Side-chain edits to a minibinder against an L7Ae-like ribosomal protein

The starting design was a 67-residue minibinder that sat with one strand paired against a strand of its target, the 50S ribosomal protein L7Ae-like protein from a Clostridia bacterium. All structures and outcomes described here were computed, and none was tested experimentally.

Target sequence: MLMHRLKDAEEKVVGYKQALKAIERGRAQLVFLADNAPENLRVSILEMCQNRGVAIVEVASMTDLGKACGIQVDASVAAILNPHHHNS

Starting design: DEEEEELREYIERKVKEALEEYEKSGKKPPMAEVIAPNGTKYYFAPDSNEEKRREFIELVVDMELSQ

Computed backbone of the complex, before any changes:
Amino acid sequence: MLMHRLKDAEEKVVGYKQALKAIERGRAQLVFLADNAPENLRVSILEMCQNRGVAIVEVASMTDLGKACGIQVDASVAAILNPHHHNS
Amino acid sequence: DEEEEELREYIERKVKEALEEYEKSGKKPPMAEVIAPNGTKYYFAPDSNEEKRREFIELVVDMELSQ
């Protein structure tokens, strides 16, 4: 299932504001964006991900994204976070 | 295995095509788009360096194989 990676992620954020903060701060490893999310939210996420070089996976609906995140409400955006401070 | 390698080659080709379309079209969309064989859409920054593009390719392959 495409969403297994999001469901199994140890560190993730759910929600537009949380995702934007994570992307801006360089913490987002991968962003999930719902196709039916409000256009202004989609545009903002796309612009920030471009600026930060973060990949996006499109999810068919906010309902599917919410379920993948394990919440009882729709979600427009979610992000998997880098699992730690990289010391490589 | 051969299925994973075929998928990787497919995604690599799609990344090249997405970048060429971005450069040739005269349009400057915020992100380049790759559509995987199952129809899932992925986006990446067209100004990413080679290392980040490789990471993106492996990410897409991994996501598609885990279905």

In the binder's second strand, K41 and Y43 formed backbone hydrogen bonds with target E58 and I56, while Y42 lay against target V57. On one side of this pairing, binder loop residues M31 and A45 met the target helix bearing L46, C49 and Q50. On the other, F56, L59 and M63 of the binder's second helix covered target A55, L30 and V57, and binder D62 formed a salt bridge with target R5. Each candidate was made from, and compared with, the best design so far, termed the parent.

1. With L59M and S66E, both in the binder's second helix, predicted affinity increased. M59 kept the leucine's contact with target L30 and also reached V57, plausibly because methionine is longer and more flexible. S66 had only grazed target M1 and H4, whereas E66 formed a salt bridge with R5. Either edit could account for the gain, and both were carried forward.

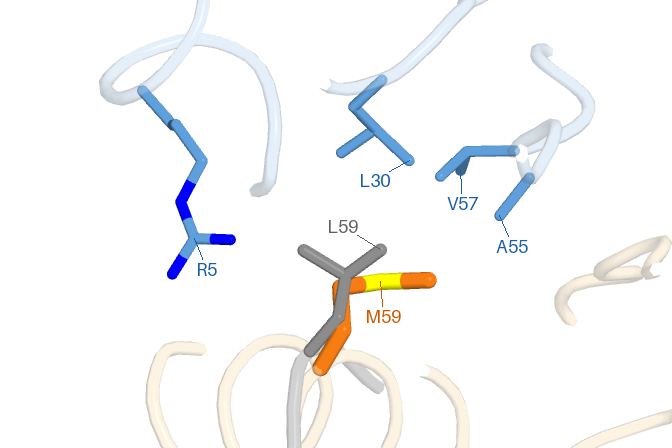
L59M near target R5, L30, A55 and V57, with the old side chain in gray, the new one in orange and target residues in blue. In every panel, a dashed line is a polar contact in that particular model; the text follows the consensus of the predictions, so the two can differ.

2. The loop edits D1S and K27G ranked higher than the parent. Neither position made lasting contact with the target before or after, so the contacts did not explain the improvement. Both edits were retained.

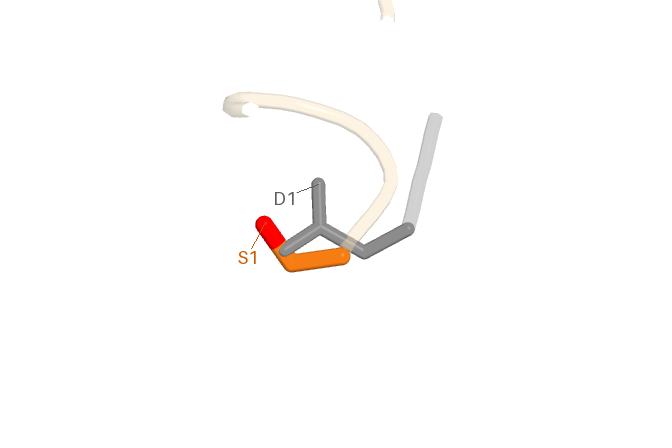
D1S, with no target residue near enough to be drawn.

3. Y43D with K52E ranked far worse, and no reliable binding arrangement was predicted. In the binder's pairing strand, Y43 had rested against target L46 and I56, with hydrogen bonds to the I56 backbone and to E58. Helix residue K52 had only brushed target G53. Replacing the ring with a short acid near E58 seemed the likelier cause, although the edits were not separated. Both were discarded.

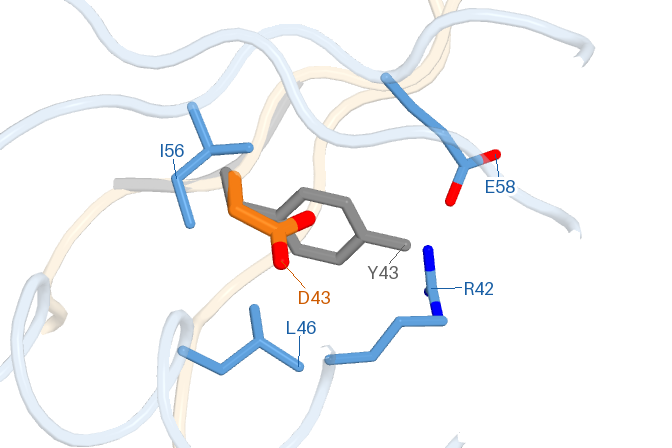
Y43D overlaid on the parent's pose, with target R42, L46, I56 and E58.

4. P46S, in the loop after the binder's second strand, was expected to enhance affinity. The proline had made only marginal contact with target Q50, whereas serine formed two hydrogen bonds to it, one through the backbone. Serine offers a hydroxyl and a backbone NH, both absent from proline, which probably suited the glutamine amide. Although binder M63 lost a contact with target L2, this candidate became the parent.

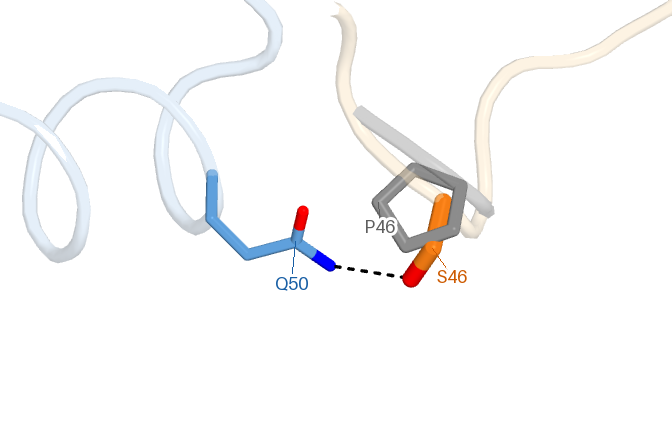
P46S beside target Q50.

5. Predicted affinity decreased sharply with M31Y and D62E. Binder M31 had nestled among target L46, C49, Q50 and I56, but tyrosine barely reached Q50. Binder P30 also lost its contact with target L46, and binder S46 its hydrogen bonds to Q50. E62 preserved the salt bridge to target R5, and binder K41 gained one to E58. The pattern suggested that a rigid ring fitted poorly in the methionine's site, though M31Y was not tested alone. Neither edit was kept.

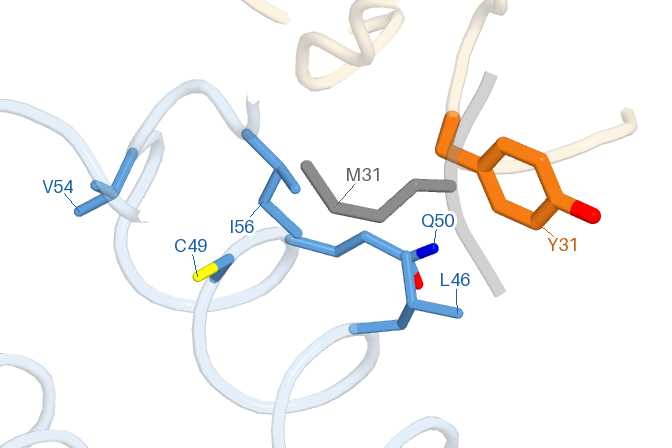
M31Y with target L46, C49, Q50, V54 and I56.

6. The candidate carrying N49T and M63L ranked about level with the parent, which was retained. Binder loop position 49 stayed clear of the target. In the helix, M63 had contacted target R5, F32 and V57, while leucine contacted L2 and R5. Binder M59 lost its contact with V57, and D62 its salt bridge to R5, suggesting that this side of the interface could tolerate some rearrangement.

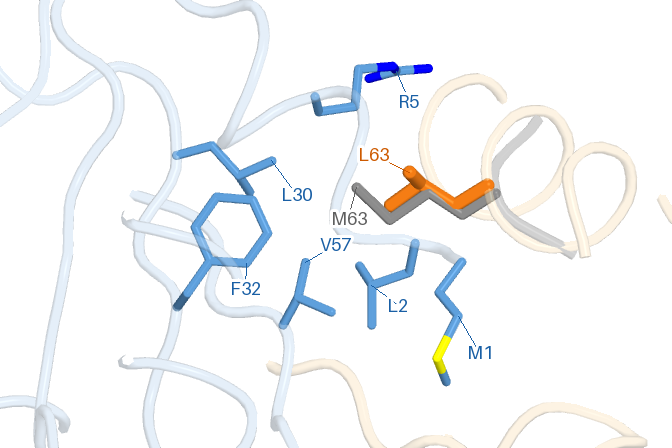
M63L with target M1, L2, R5, L30, F32 and V57.

7. E66V left predicted affinity essentially unchanged and was not adopted. In the current parent, binder E66 no longer showed its salt bridge to target R5 and only skimmed M1. Valine made fuller, nonpolar contact with M1, but this position near the end of the helix appeared to contribute little.

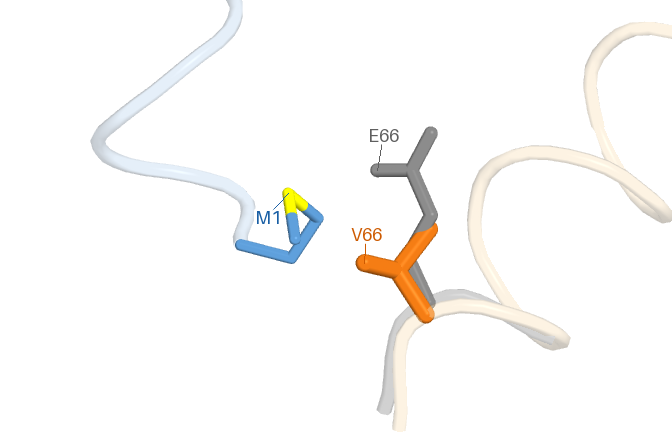
E66V beside target M1.

8. P30R with E66A underperformed in silico and was set aside. Binder loop residue P30 had lain against target L46 and E47. Arginine gave up both contacts, formed no salt bridge with E47 and merely grazed Q50, while binder S46 lost one hydrogen bond to Q50. A66, like the glutamate, hardly met target M1. Since position 66 had tolerated valine, loss of the proline was the more probable cause.

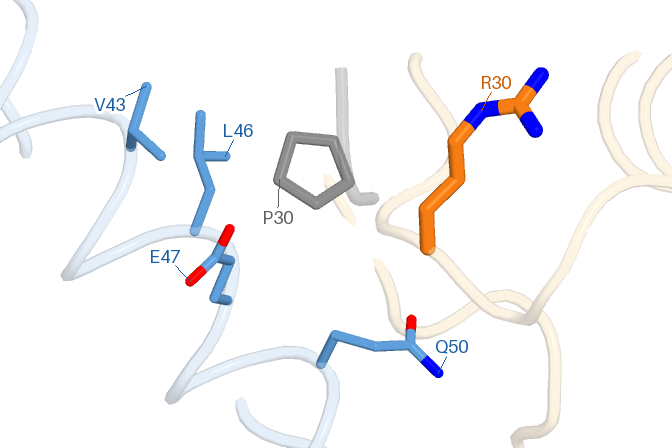
P30R with target V43, L46, E47 and Q50.

9. E55K had no appreciable effect on the ranking. This position in the binder's second helix did not engage the target with either side chain, consistent with its indifference to charge reversal. The parent was unchanged.

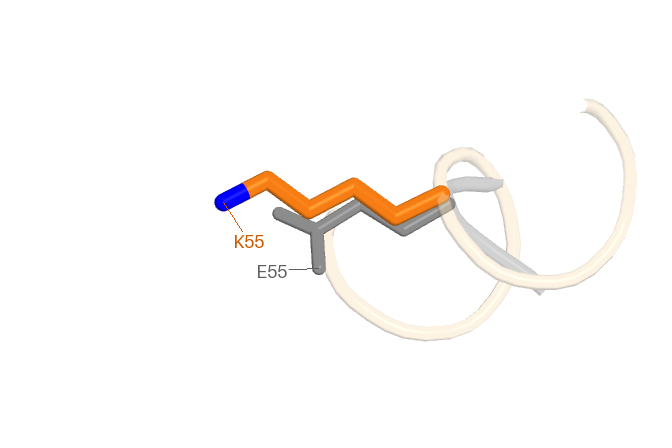
E55K, with no target residue within drawing range.

10. Together, K41D and F56Y were expected to reduce affinity greatly, and the complex could not be modelled with confidence. Binder K41 had lain along target E58 and paired with its backbone, and binder F56 had covered target A55. Aspartate may have been repelled by E58, or the tyrosine hydroxyl may have been unsuited to a nonpolar contact. These effects could not be distinguished, and both edits were dropped.

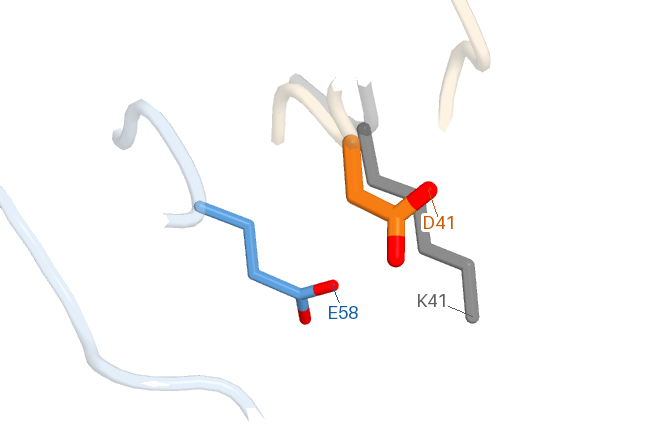
K41D overlaid on the parent's pose, beside target E58.

11. The combination of F44N and S46Q ranked far lower and was rejected. Binder strand residue F44 had lightly touched target Q50, and S46 had formed two hydrogen bonds to it. Neither replacement held a contact with the target, and a new hydrogen bond from binder K52 to the backbone of target G53 did not compensate. Glutamine may have been too long to reproduce the serine's geometry, while asparagine may have weakened the binder's own hydrophobic packing.

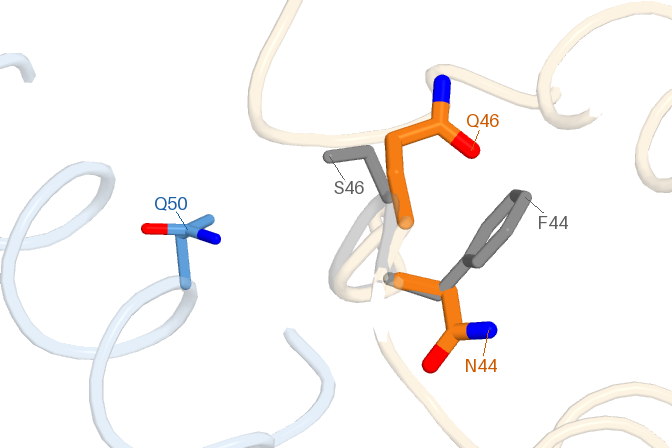
S46Q and F44N with target Q50.

12. K41Y alone caused a large decrease in predicted affinity and was discarded. The backbone hydrogen bond and close contact with target E58 disappeared, leaving tyrosine only loosely associated with I56, V57 and E58. The large ring apparently disturbed the strand pairing, showing how a side-chain edit can cost a backbone interaction.

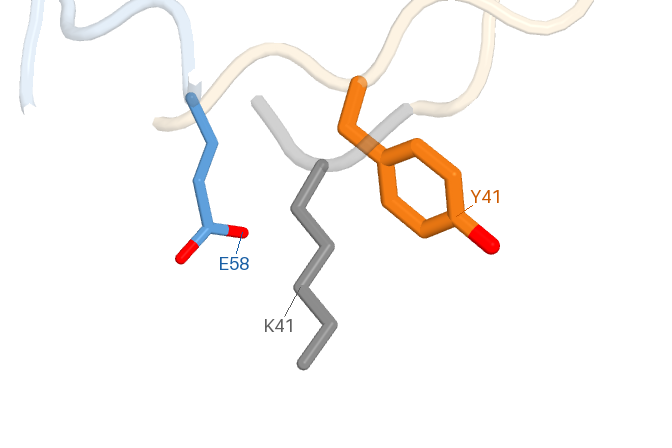
K41Y beside target E58.

13. P30E underperformed the parent by a wide margin in silico. Glutamate lay against target Q50 in place of the proline's partners, L46 and E47. Binder Y43 also lost its contact with target L46, and binder S46 lost both hydrogen bonds to Q50. Repulsion from E47 may have contributed, but the earlier decline with arginine pointed to a broader need for proline's compact, rigid ring. The proline was kept.

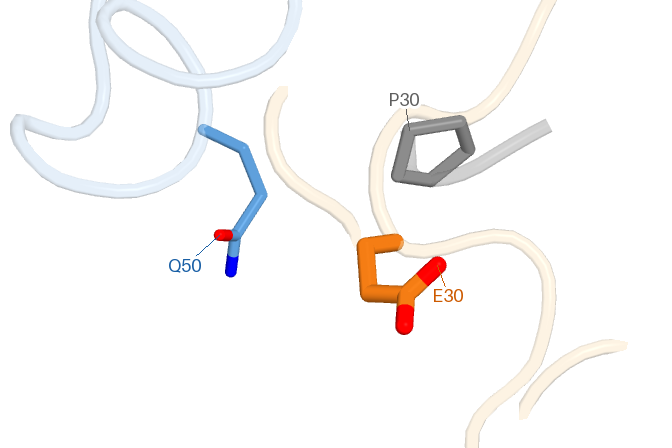
P30E beside target Q50, with the parent binder overlaid on the new pose.

14. T40Q and A45M gave a candidate that ranked much worse, and neither was carried forward. Strand residue T40 had only skirted target V57 and E58, whereas glutamine contacted L2 and hydrogen-bonded to the E58 backbone. Loop residue M45 kept the alanine's contact with target Q50 and added G53. However, binder P30 shifted from target L46 and E47 to Q50, and M31 lost target L46. The new contacts may have come at the cost of displacing the loop bearing P30 and M31.

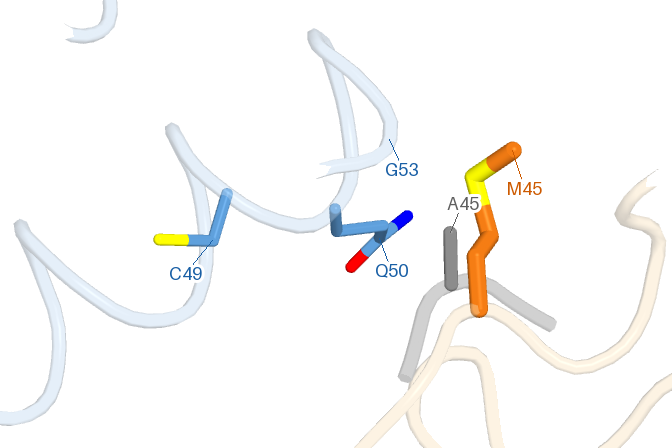
A45M with target C49, Q50 and G53.

15. With P30S and A45M, predicted affinity fell steeply, and no dependable placement of the binder emerged. In the parent, P30 met target L46 and E47, and A45 met Q50, so both edits affected the grip on the same target helix. The result was consistent with a preference for proline at 30 and a small residue at 45, but isolated neither. The parent remained in place.

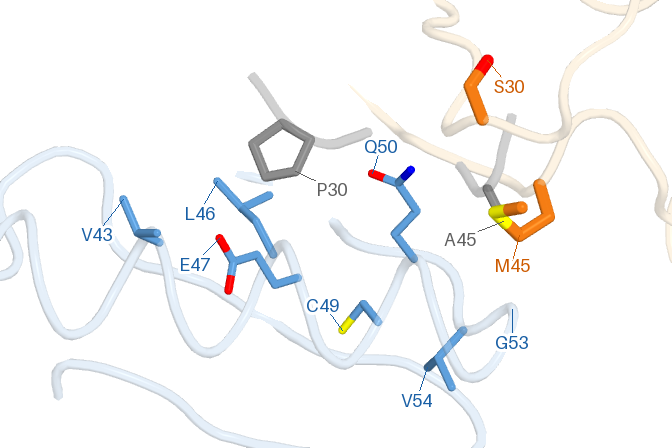
A45M and P30S with target V43, L46, E47, C49, Q50, G53 and V54.

16. K41H ranked on a par with the parent and did not replace it. Histidine preserved both the backbone hydrogen bond and the close contact with target E58, although binder D62 lost its salt bridge to R5. Lysine was thus not essential. Given the tyrosine result, what appeared to matter was a side chain compatible with the strand pairing.

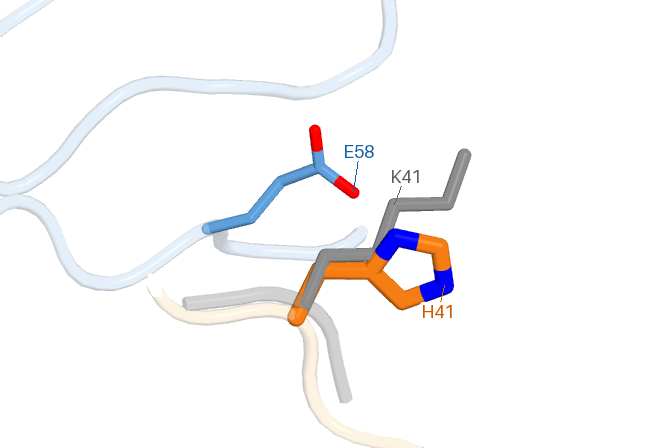
K41H beside target E58.

17. D62Y with Q67S was expected to reduce affinity substantially and was not kept. Tyrosine abolished the salt bridge from the binder's helix to target R5 and only brushed L2. At the binder's C-terminus, serine lost the glutamine's contact with target M1, while binder M63 gained one with L2. The salt bridge had been lost before without penalty, so the tyrosine's bulk or the missing terminal contact may also have mattered.

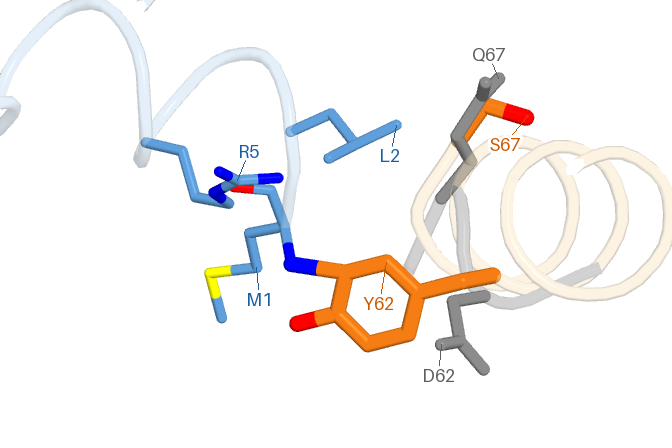
D62Y and Q67S with target M1, L2 and R5.

18. After F44L, predicted affinity stayed about the same, and the parent was retained. Leucine, like phenylalanine, made only slight contact with target Q50, and binder M63 gained a contact with L2. This binder strand position therefore did not appear to need an aromatic ring, at least when the replacement was hydrophobic.

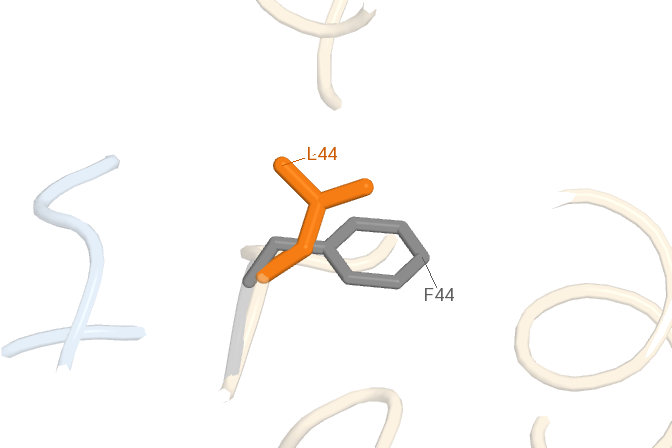
F44L, with no target residue close enough to show.

The best design overall was candidate 4, which carried D1S, K27G, P46S, L59M and S66E. It ranked far better than the starting design, and its interface was predicted with confidence.

Final design: SEEEEELREYIERKVKEALEEYEKSGGKPPMAEVIAPNGTKYYFASDSNEEKRREFIEMVVDMELEQ

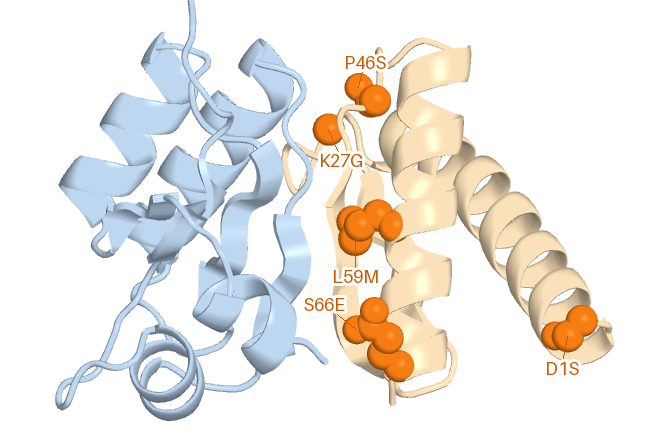
The final complex, with the target in pale blue, the binder in pale orange and side chains that differ from the start as orange spheres.

For this target, the predictions favored a binder strand paired with the target's I56 to E58 segment and supported on both sides. Within that strand, they favored lysine or histidine at 41, beside target E58, and retention of Y42 against V57 and of Y43, which combined nonpolar contact with hydrogen bonding. Against the target helix, they favored proline at binder position 30 over target L46 and E47, a flexible methionine at 31, a small alanine at 45, and serine at 46 to hydrogen-bond with Q50. On the other side, the best-ranked arrangement placed hydrophobic F56, M59 and M63 over target A55, L30, V57 and F32, with D62 facing R5, although that salt bridge was not always needed. Binder positions 44, 55 and 66 tolerated some substitutions without predicted gain.

The predictions most directly disfavored tyrosine at binder position 41 and glutamate at 30, and no replacement of P30 fared well. Evidence from paired edits also argued, less firmly, against acids at 41 or 43 near target E58 and against larger side chains at 31, 45, 46 and 62. Added contacts were not predicted to help when they came with a loosened strand pairing or a weaker hold on target L46 and Q50.